# Fitting a helical minibinder to a DUF4404 protein

The surface this binder covers is mostly helical, a stretch of leucines, isoleucines and phenylalanines with polar and charged residues alongside. It belongs to a DUF4404 domain-containing protein from Gammaproteobacteria, and an 84-residue minibinder lays two helices across it.

The target sequence, which may be one domain of the protein: MNTQILKNSREVLELILREKHDDIDSNTKLKVENLLNQINAELEGKTSSETTKRDILETFGVLLGVLNKGAKFVETILSILNP

The starting binder: SSEAEKKKAKKAYKHRLRLIKEFVAKFKKFLAAVKAKEAAEEAAQGELSPSKKTGFVIIRMLRRLAIILLNEEDAEVKKALAAL

Here is the predicted structure of the unmutated complex.
């Protein structure tokens, strides 16, 4: 995964945790935190995962649904990633 | 057979492309709704609230990253994503 894509993904996830934590449920918050740990480990060269792209896109779909109050992006994203 | 494999691959490609187009259509509607709400708030109050400004920044960053992550070296996929 491109390092800049990982850094940009981390930046938006951190911004959401900082500024929108009251708008996301505990399960979604945990998902974001776990993904941040995965991204940080990859940026540090400790791991390399074939699922990181999928995990980022899936999490973005969840966040768009939560922040848009009911918009459904997750199913379409998962279908694109796992046809 | 090799022909059966080619047919399956073509069907999977068309299905994936259709799903990308569906995602783009949904996301465009979402972005238009956000922009319309932003414009209405500005017209009513003269400025956006800090929470709305942050929300729009987040949405733009998610848009850009989704485009980058879904983009492939495929002309039809690039064309579909260009609509965002």
């Amino acid at each position: 995964m491109n390092t800049q894509i990982l850094k940009n993904s981390r930046e938006v996830l951190e911004l959401i945790l900082r500024e929108k934590h009251d708008d996301i449920d505990s399960n979604t918050k945990l998902k974001v935190e776990n993904l941040l740990n995965q991204i940080n480990a990859e940026l540090e060269g400790k791991t390399s995962s074939e699922t990181t792209k999928r995990d980022i896109l899936e999490t973005f779909g969840v966040l768009l649904g939560v922040l848009n109050k009911g918009a459904k992006f997750v199913e379409t994203i998962l279908s694109i990633l796992n046809p | 057979s090799s022909e059966a494999e080619k047919k399956k691959a073509k069907k999977a490609y068309k299905h994936r492309l259709r799903l990308i187009k569906e995602f783009v259509a949904k996301f465009k509607k979402f972005l238009a709704a956000v922009k319309a709400k932003e414009a209405a708030e500005e017209a009513a109050q003269g400025e956006l609230s800090p929470s709305k400004k942050t929300g729009f920044v987040i949405i733009r960053m998610l848009r850009r990253l989704a485009i980058i992550l879904l983009n492939e070296e495929d002309a039809e996929v690039k064309k579909a994503l260009a609509a965002l």

Each round applies one or two binder mutations to the baseline, meaning the best design so far. Every structure and outcome here comes from a computer prediction, with nothing measured at the bench.

## Round 1

What happens on changing leucine 62 to glutamine, in the binder's second helix?

Result: Predicted affinity falls sharply. Leu62 rests against the target's Val12, Phe60 and Leu64, and with glutamine the binder has no reliable placement. A polar amide probably pays heavily for giving up water among side chains that offer no hydrogen bonds.

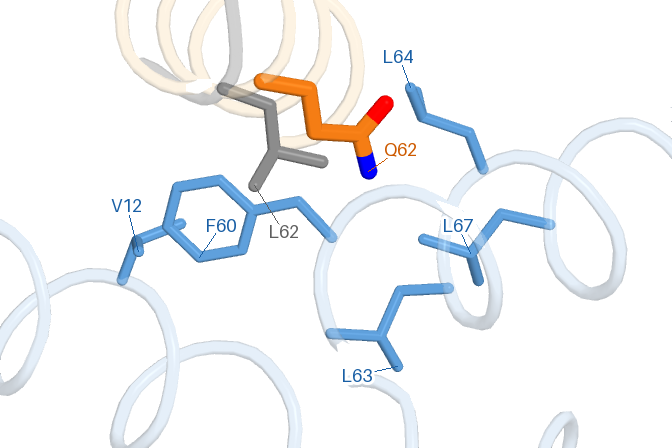
Leucine 62 to glutamine, overlaid on the earlier pose, with the old side chain gray, the new one orange and target residues including Val12, Phe60 and Leu64 blue. These views use one predicted model apiece and draw its polar contacts as dashes; only those that persist from model to model count as bonds in the text.

## Round 2

How does isoleucine 58 to methionine, one turn earlier, compare?

Result: The variant scores far below the baseline. Ile58 meets the target's Leu15, Ile16 and Lys20, while the methionine version yields no dependable complex. Both side chains are hydrophobic, so the compact, branched shape of isoleucine may be what matters.

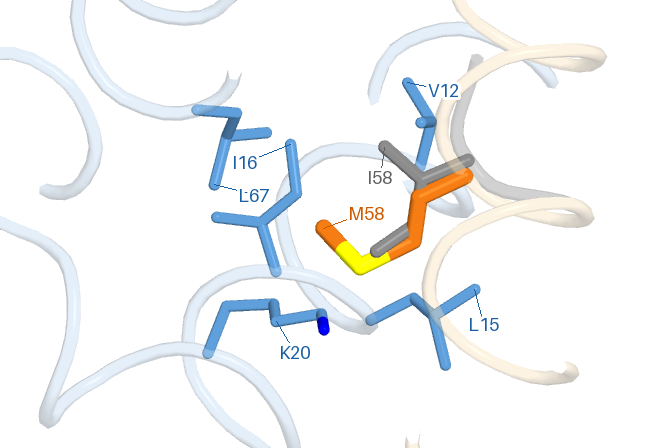
Isoleucine 58 to methionine, overlaid on the earlier pose near target Leu15, Ile16 and Lys20.

## Round 3

What does leucine 69 to alanine do, farther along the second helix?

Result: Predicted affinity falls steeply. Leu69 reaches the target's Met1, Ile5, Lys53, Ile56 and Leu57, bridging segments distant in sequence. Alanine's methyl group is presumably too short to span them, and the binder's position becomes uncertain.

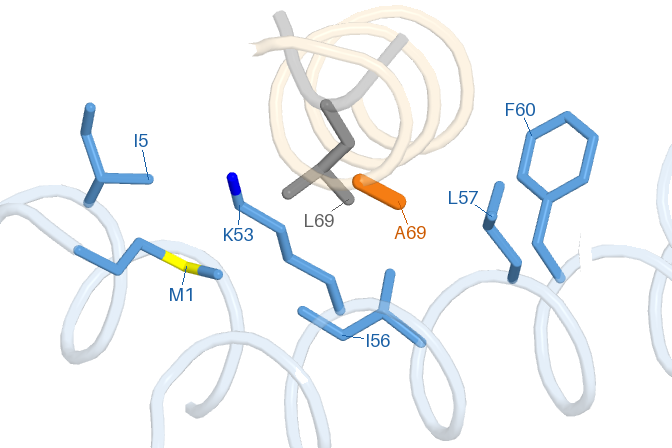
Leucine 69 to alanine, with target Met1, Ile5, Lys53, Ile56 and Leu57.

## Round 4

What comes of pairing leucine 62 to histidine with leucine 65 to methionine?

Result: The pair scores far below the baseline. Both original leucines touch the target's Phe60, and Leu65 also meets its Asn8. No convincing arrangement emerges for the variant. Polarity at position 62 is a plausible cause, although methionine may contribute.

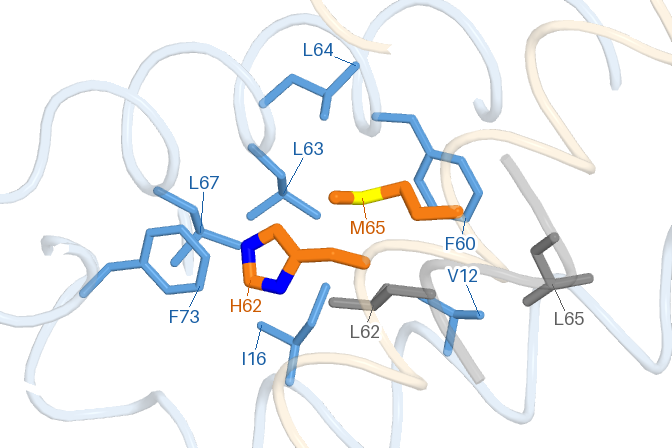
Leucine 62 to histidine and leucine 65 to methionine, with target Val12, Phe60 and Leu64.

## Round 5

How about leucine 62 to serine with alanine 66 to proline?

Result: There is a large fall in predicted affinity, and the binding geometry is unresolved. Serine is smaller and more polar than the leucine it replaces. Ala66 only grazes the target's Leu57, but proline could distort the second helix, so either mutation might be responsible.

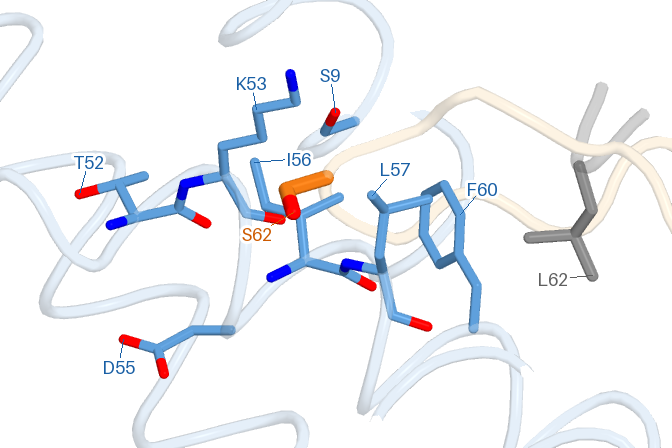
Leucine 62 to serine, overlaid on the earlier pose, with target residues including Ile56, Leu57 and Phe60.

## Round 6

Where do phenylalanine 27 to leucine and alanine 66 to glycine, one on each helix, leave the design?

Result: It scores far below the baseline and cannot be placed with confidence. Phe27 originally lies against the target's Leu64 and Phe73. Leucine offers less surface there, while flexible glycine may loosen the second helix. This round cannot separate those effects.

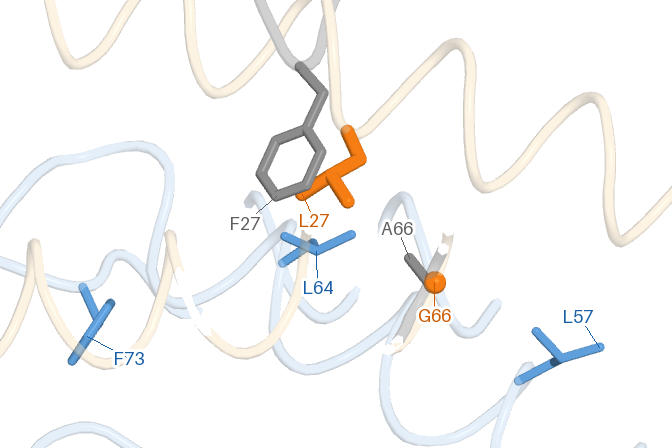
Phenylalanine 27 to leucine and alanine 66 to glycine, with target Leu57, Leu64 and Phe73.

## Round 7

What follows from leucine 19 to threonine and phenylalanine 23 to leucine, both in the first helix?

Result: Predicted affinity rises, and both mutations enter the baseline. Thr19 keeps the target's Ile80 but loses Ser79. Leu23 retains the ring's partners, target Phe73, Thr76, Ile77 and Ile80.

On the second helix, Ile59 now reaches the target's Leu64 and Leu67, and Leu62 adds target Leu63. The smaller side chains may let the binder settle more snugly, though neither can take sole credit.

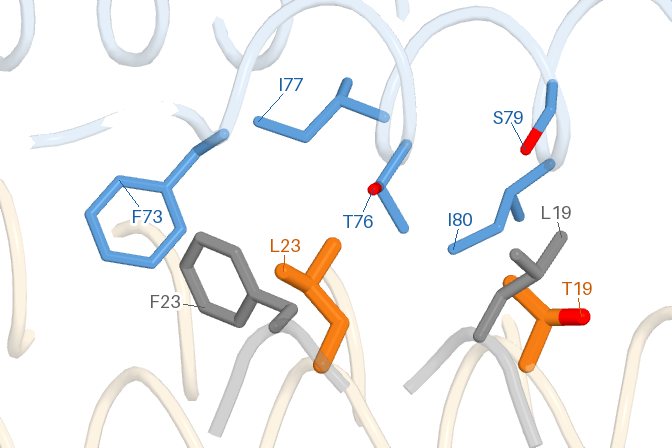
Leucine 19 to threonine and phenylalanine 23 to leucine, with target Phe73, Thr76, Ile77, Ser79 and Ile80.

## Round 8

How do leucine 62 to methionine and leucine 65 to tryptophan fare?

Result: They score below the baseline. Met62 keeps most of leucine's partners but loses the target's Val12. Trp65 adds contact with target Ile5 and a hydrogen bond to Ser9, while the binder's Phe27 and Ile59 both leave target Leu64. The bulky ring may gain local contacts at the expense of the wider fit.

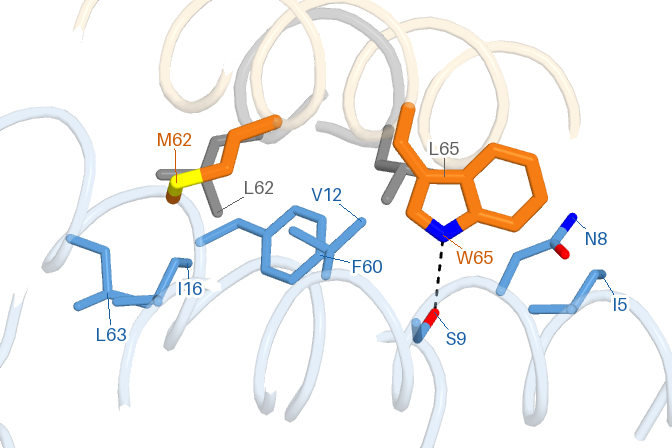
Leucine 62 to methionine and leucine 65 to tryptophan, with target Ile5, Ser9, Val12 and Phe60.

## Round 9

What is the effect of leucine 23 to aspartate plus isoleucine 58 to serine?

Result: Predicted affinity falls a long way, with no trustworthy model of the complex. Aspartate would put a charge beside the target's Phe73 and Ile77, and serine would cover less of its Leu15 and Ile16. Each helix probably loses a hydrophobic foothold.

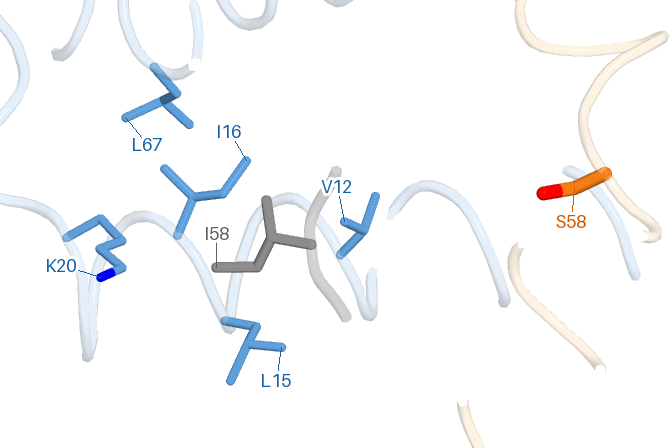
Isoleucine 58 to serine, overlaid on the earlier pose near target Leu15, Ile16 and Lys20.

## Round 10

What if leucine 62 to arginine accompanies leucine 69 to alanine?

Result: This design scores far below the baseline, and its docking is uncertain. Arginine brings a charge to the hydrophobic patch around the target's Phe60. Its share of the loss is unclear, since Ala69 was already costly alone.

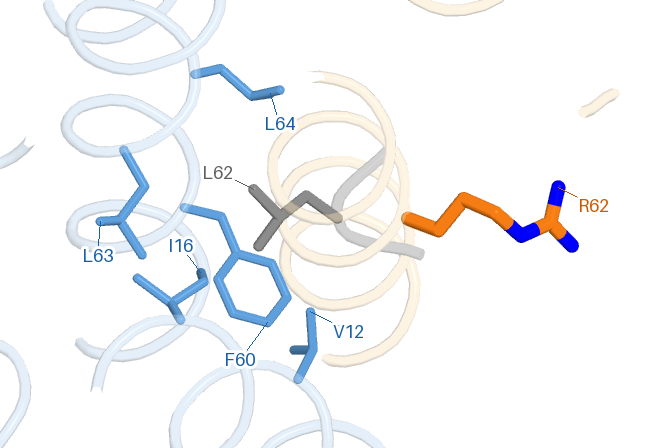
Leucine 62 to arginine, overlaid on the earlier pose among target Val12, Ile16, Phe60, Leu63 and Leu64.

## Round 11

How does the design respond to threonine 19 to leucine and leucine 65 to isoleucine?

Result: It scores above the baseline, and both mutations carry forward. The restored Leu19 regains the target's Ser79. Ile65 meets target Asn8 and Phe60 just as leucine did, while the binder's Ile59 loses target Leu67. Leucine suits a helix better than threonine, which may help, but the contacts do not settle which mutation matters.

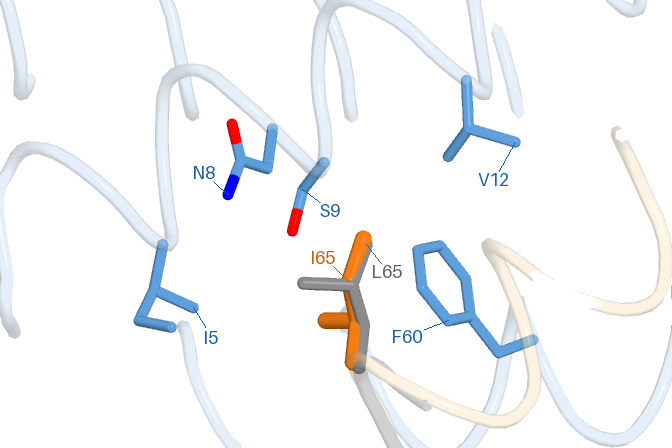
Leucine 65 to isoleucine, with target residues including Asn8 and Phe60.

## Round 12

What about arginine 16 to isoleucine, in the first helix, with leucine 69 to alanine?

Result: Predicted affinity falls heavily. Ile16 of the binder still touches the target's Pro83 but cannot make arginine's hydrogen bond to the Ile80 backbone. Ala69 retains only target Leu57, giving up Met1, Ile5, Lys53 and Ile56. Given round 3, that lost packing could explain much of the fall.

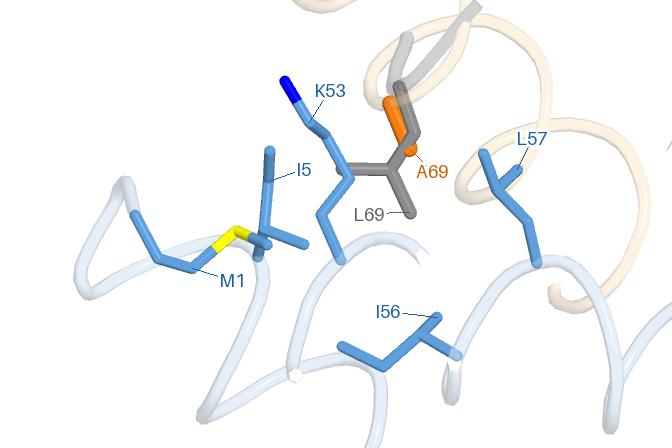
Leucine 69 to alanine, beside target Met1, Ile5, Lys53, Ile56 and Leu57.

## Round 13

Where does leucine 62 to proline rank?

Result: It scores far below the baseline, with no clear bound arrangement. Leu62 sits among the target's Val12, Ile16, Phe60, Leu63 and Leu64. Proline lacks both leucine's reach and a backbone amide hydrogen, so it probably disrupts packing and helix together.

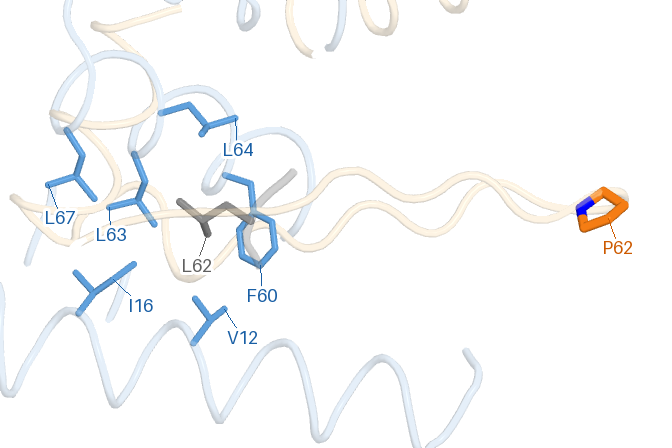
Leucine 62 to proline, overlaid on the earlier pose near target Val12, Ile16, Phe60 and Leu64.

## Round 14

What does arginine 63 to tyrosine bring to the second helix?

Result: Predicted affinity rises greatly, and Tyr63 joins the baseline. Arginine lay against the target's Leu64. Tyrosine keeps that contact, adds target Phe73 and forms a hydrogen bond to Asn68. Its ring appears to suit the hydrophobic surface, with a hydroxyl available for the polar edge.

Elsewhere, the binder's Lys26 gains target Phe73 and Ile59 regains target Leu67, while Phe27 and Phe30 lose target Leu64 and Asn68, respectively.

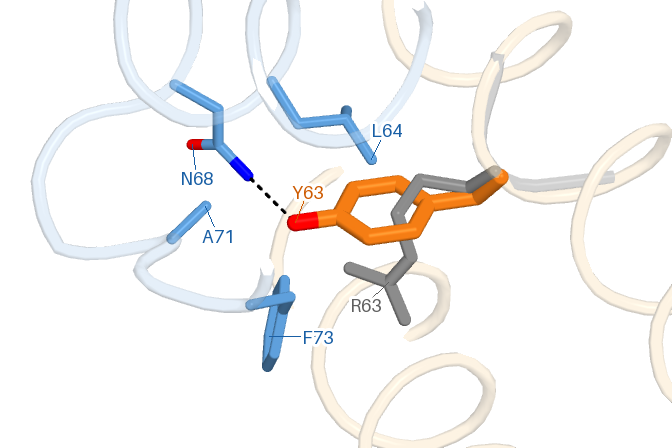
Arginine 63 to tyrosine, with target Leu64, Asn68, Ala71 and Phe73.

## Round 15

What happens when phenylalanine 30 to histidine joins leucine 62 to proline?

Result: The combination scores far below the baseline and gives no reliable structure. Phe30, on the first helix, covers the target's Ala71 and Phe73, where histidine would be more polar. Because Pro62 was so damaging alone, this says little about position 30.

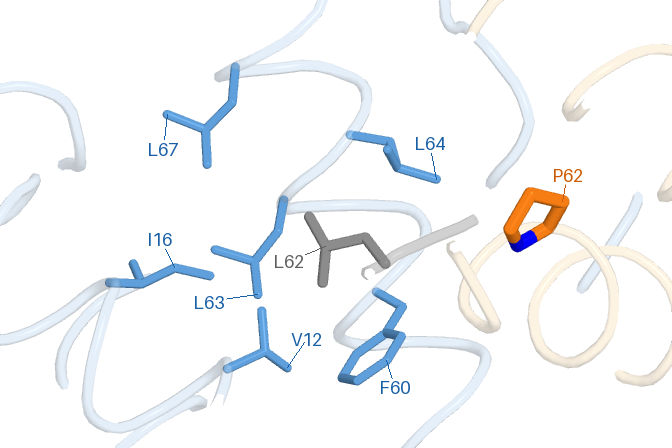
Leucine 62 to proline, overlaid on the earlier pose beside target Phe60, Leu63, Leu64 and Leu67.

## Round 16

How do phenylalanine 27 to tyrosine and leucine 69 to phenylalanine compare with the baseline?

Result: Predicted affinity falls. Tyr27 adds the target's Leu64, and Phe69 keeps leucine's partners. However, the binder's Leu23 loses target Ile80, Tyr63 loses target Phe73, and Glu76 loses its salt bridge to target Lys53. The larger side chains may nudge the helices out of position.

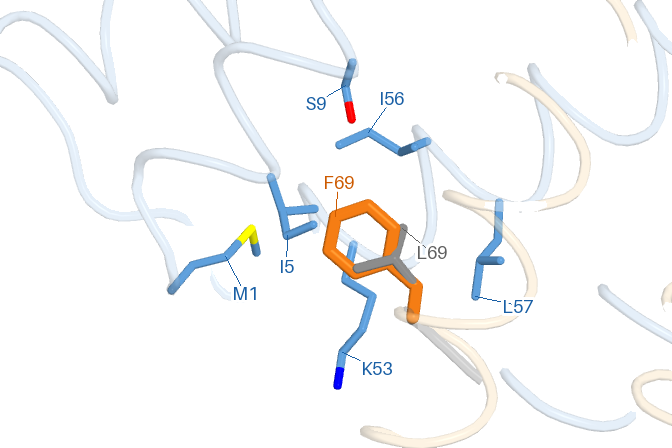
Leucine 69 to phenylalanine, with target Met1, Ile5, Lys53, Ile56 and Leu57.

## Round 17

What results from phenylalanine 27 to histidine with leucine 70 to glycine?

Result: The variant scores far below the baseline. His27 touches the target's Ile80 instead of Phe73, and Gly70 only brushes target Leu57, where leucine made solid contact. The binder's Arg16 also lets go of target Ile80 and Pro83. Losing hydrophobic support on both helices seems to shift the binder.

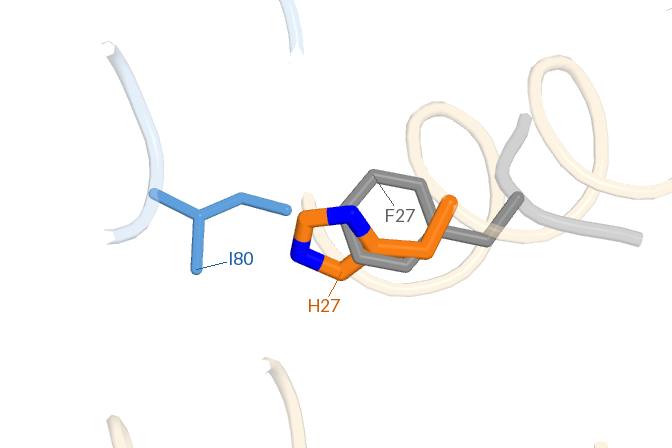
Phenylalanine 27 to histidine near target Ile80, with the old binder overlaid on the new pose.

## Round 18

What does phenylalanine 27 to leucine do by itself?

Result: Predicted affinity is essentially unchanged, and the baseline keeps Phe27. Either side chain rests on the target's Phe73, so a ring seems unnecessary here. That points toward Gly66 as the problem in round 6, although the surrounding design has since changed.

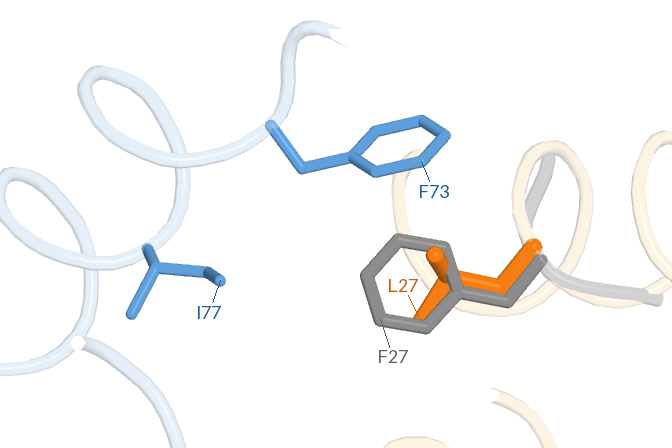
Phenylalanine 27 to leucine, with target Phe73 and Ile77.

## Round 19

How do methionine 61 to tryptophan and glutamate 72 to tryptophan, both on the second helix, affect the design?

Result: It scores about level with the baseline, and neither mutation is kept. Trp61 meets the target's Glu11 and Val12 as methionine did. Trp72 lies against target Met1, Ile5 and Lys53, where glutamate hardly made contact, but the binder's Leu69 loses Met1. The gains and losses may cancel.

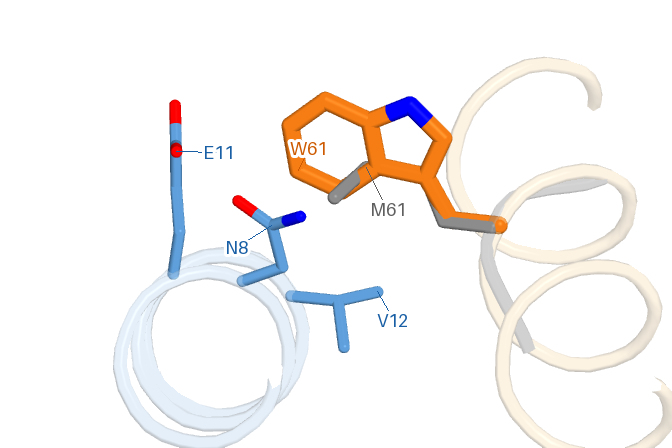
Methionine 61 to tryptophan, with target Asn8, Glu11 and Val12.

## The best design and what the target wants

The best design is the one from round 14, which scores far above the start. Its net mutations are phenylalanine 23 to leucine, arginine 63 to tyrosine and leucine 65 to isoleucine.

Its sequence: SSEAEKKKAKKAYKHRLRLIKELVAKFKKFLAAVKAKEAAEEAAQGELSPSKKTGFVIIRMLYRIAIILLNEEDAEVKKALAAL

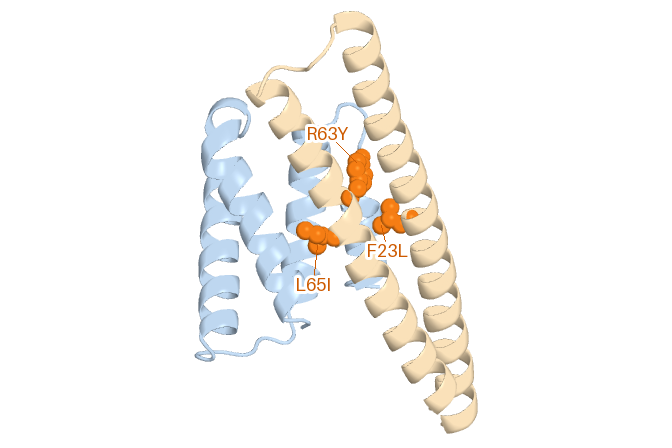
The final complex, with the target pale blue, the binder pale orange and side chains that differ from the start as orange spheres.

The predictions favor branched hydrophobic side chains along the binder's second helix: Ile58 against the target's Leu15 and Ile16, Leu62 among its Val12, Phe60 and Leu64, and Leu69 between its Ile5 and Leu57. Isoleucine fits at position 65. Tyrosine at 63 is the clearest single gain, combining hydrophobic packing with a hydrogen bond to target Asn68.

On the first helix, they favor hydrophobic cover for the target's Phe73 and Ile80, supplied by Leu19, Ile20, Leu23, Phe30 and either phenylalanine or leucine at 27. Polar contacts complete the modelled interface, with Arg16 bonding to the target backbone and Glu73 and Glu76 pairing with target Lys53, though none of these is tested alone.

The predictions argue against polar residues or proline at binder position 62, methionine at 58 and alanine at 69. Paired mutations also suggest avoiding glycine in the second helix and charge at 23. Extra bulk at 61, 65, 69 or 72 brings no predicted benefit in the combinations tried, so side chains that fit without displacing their neighbors look like the better choice.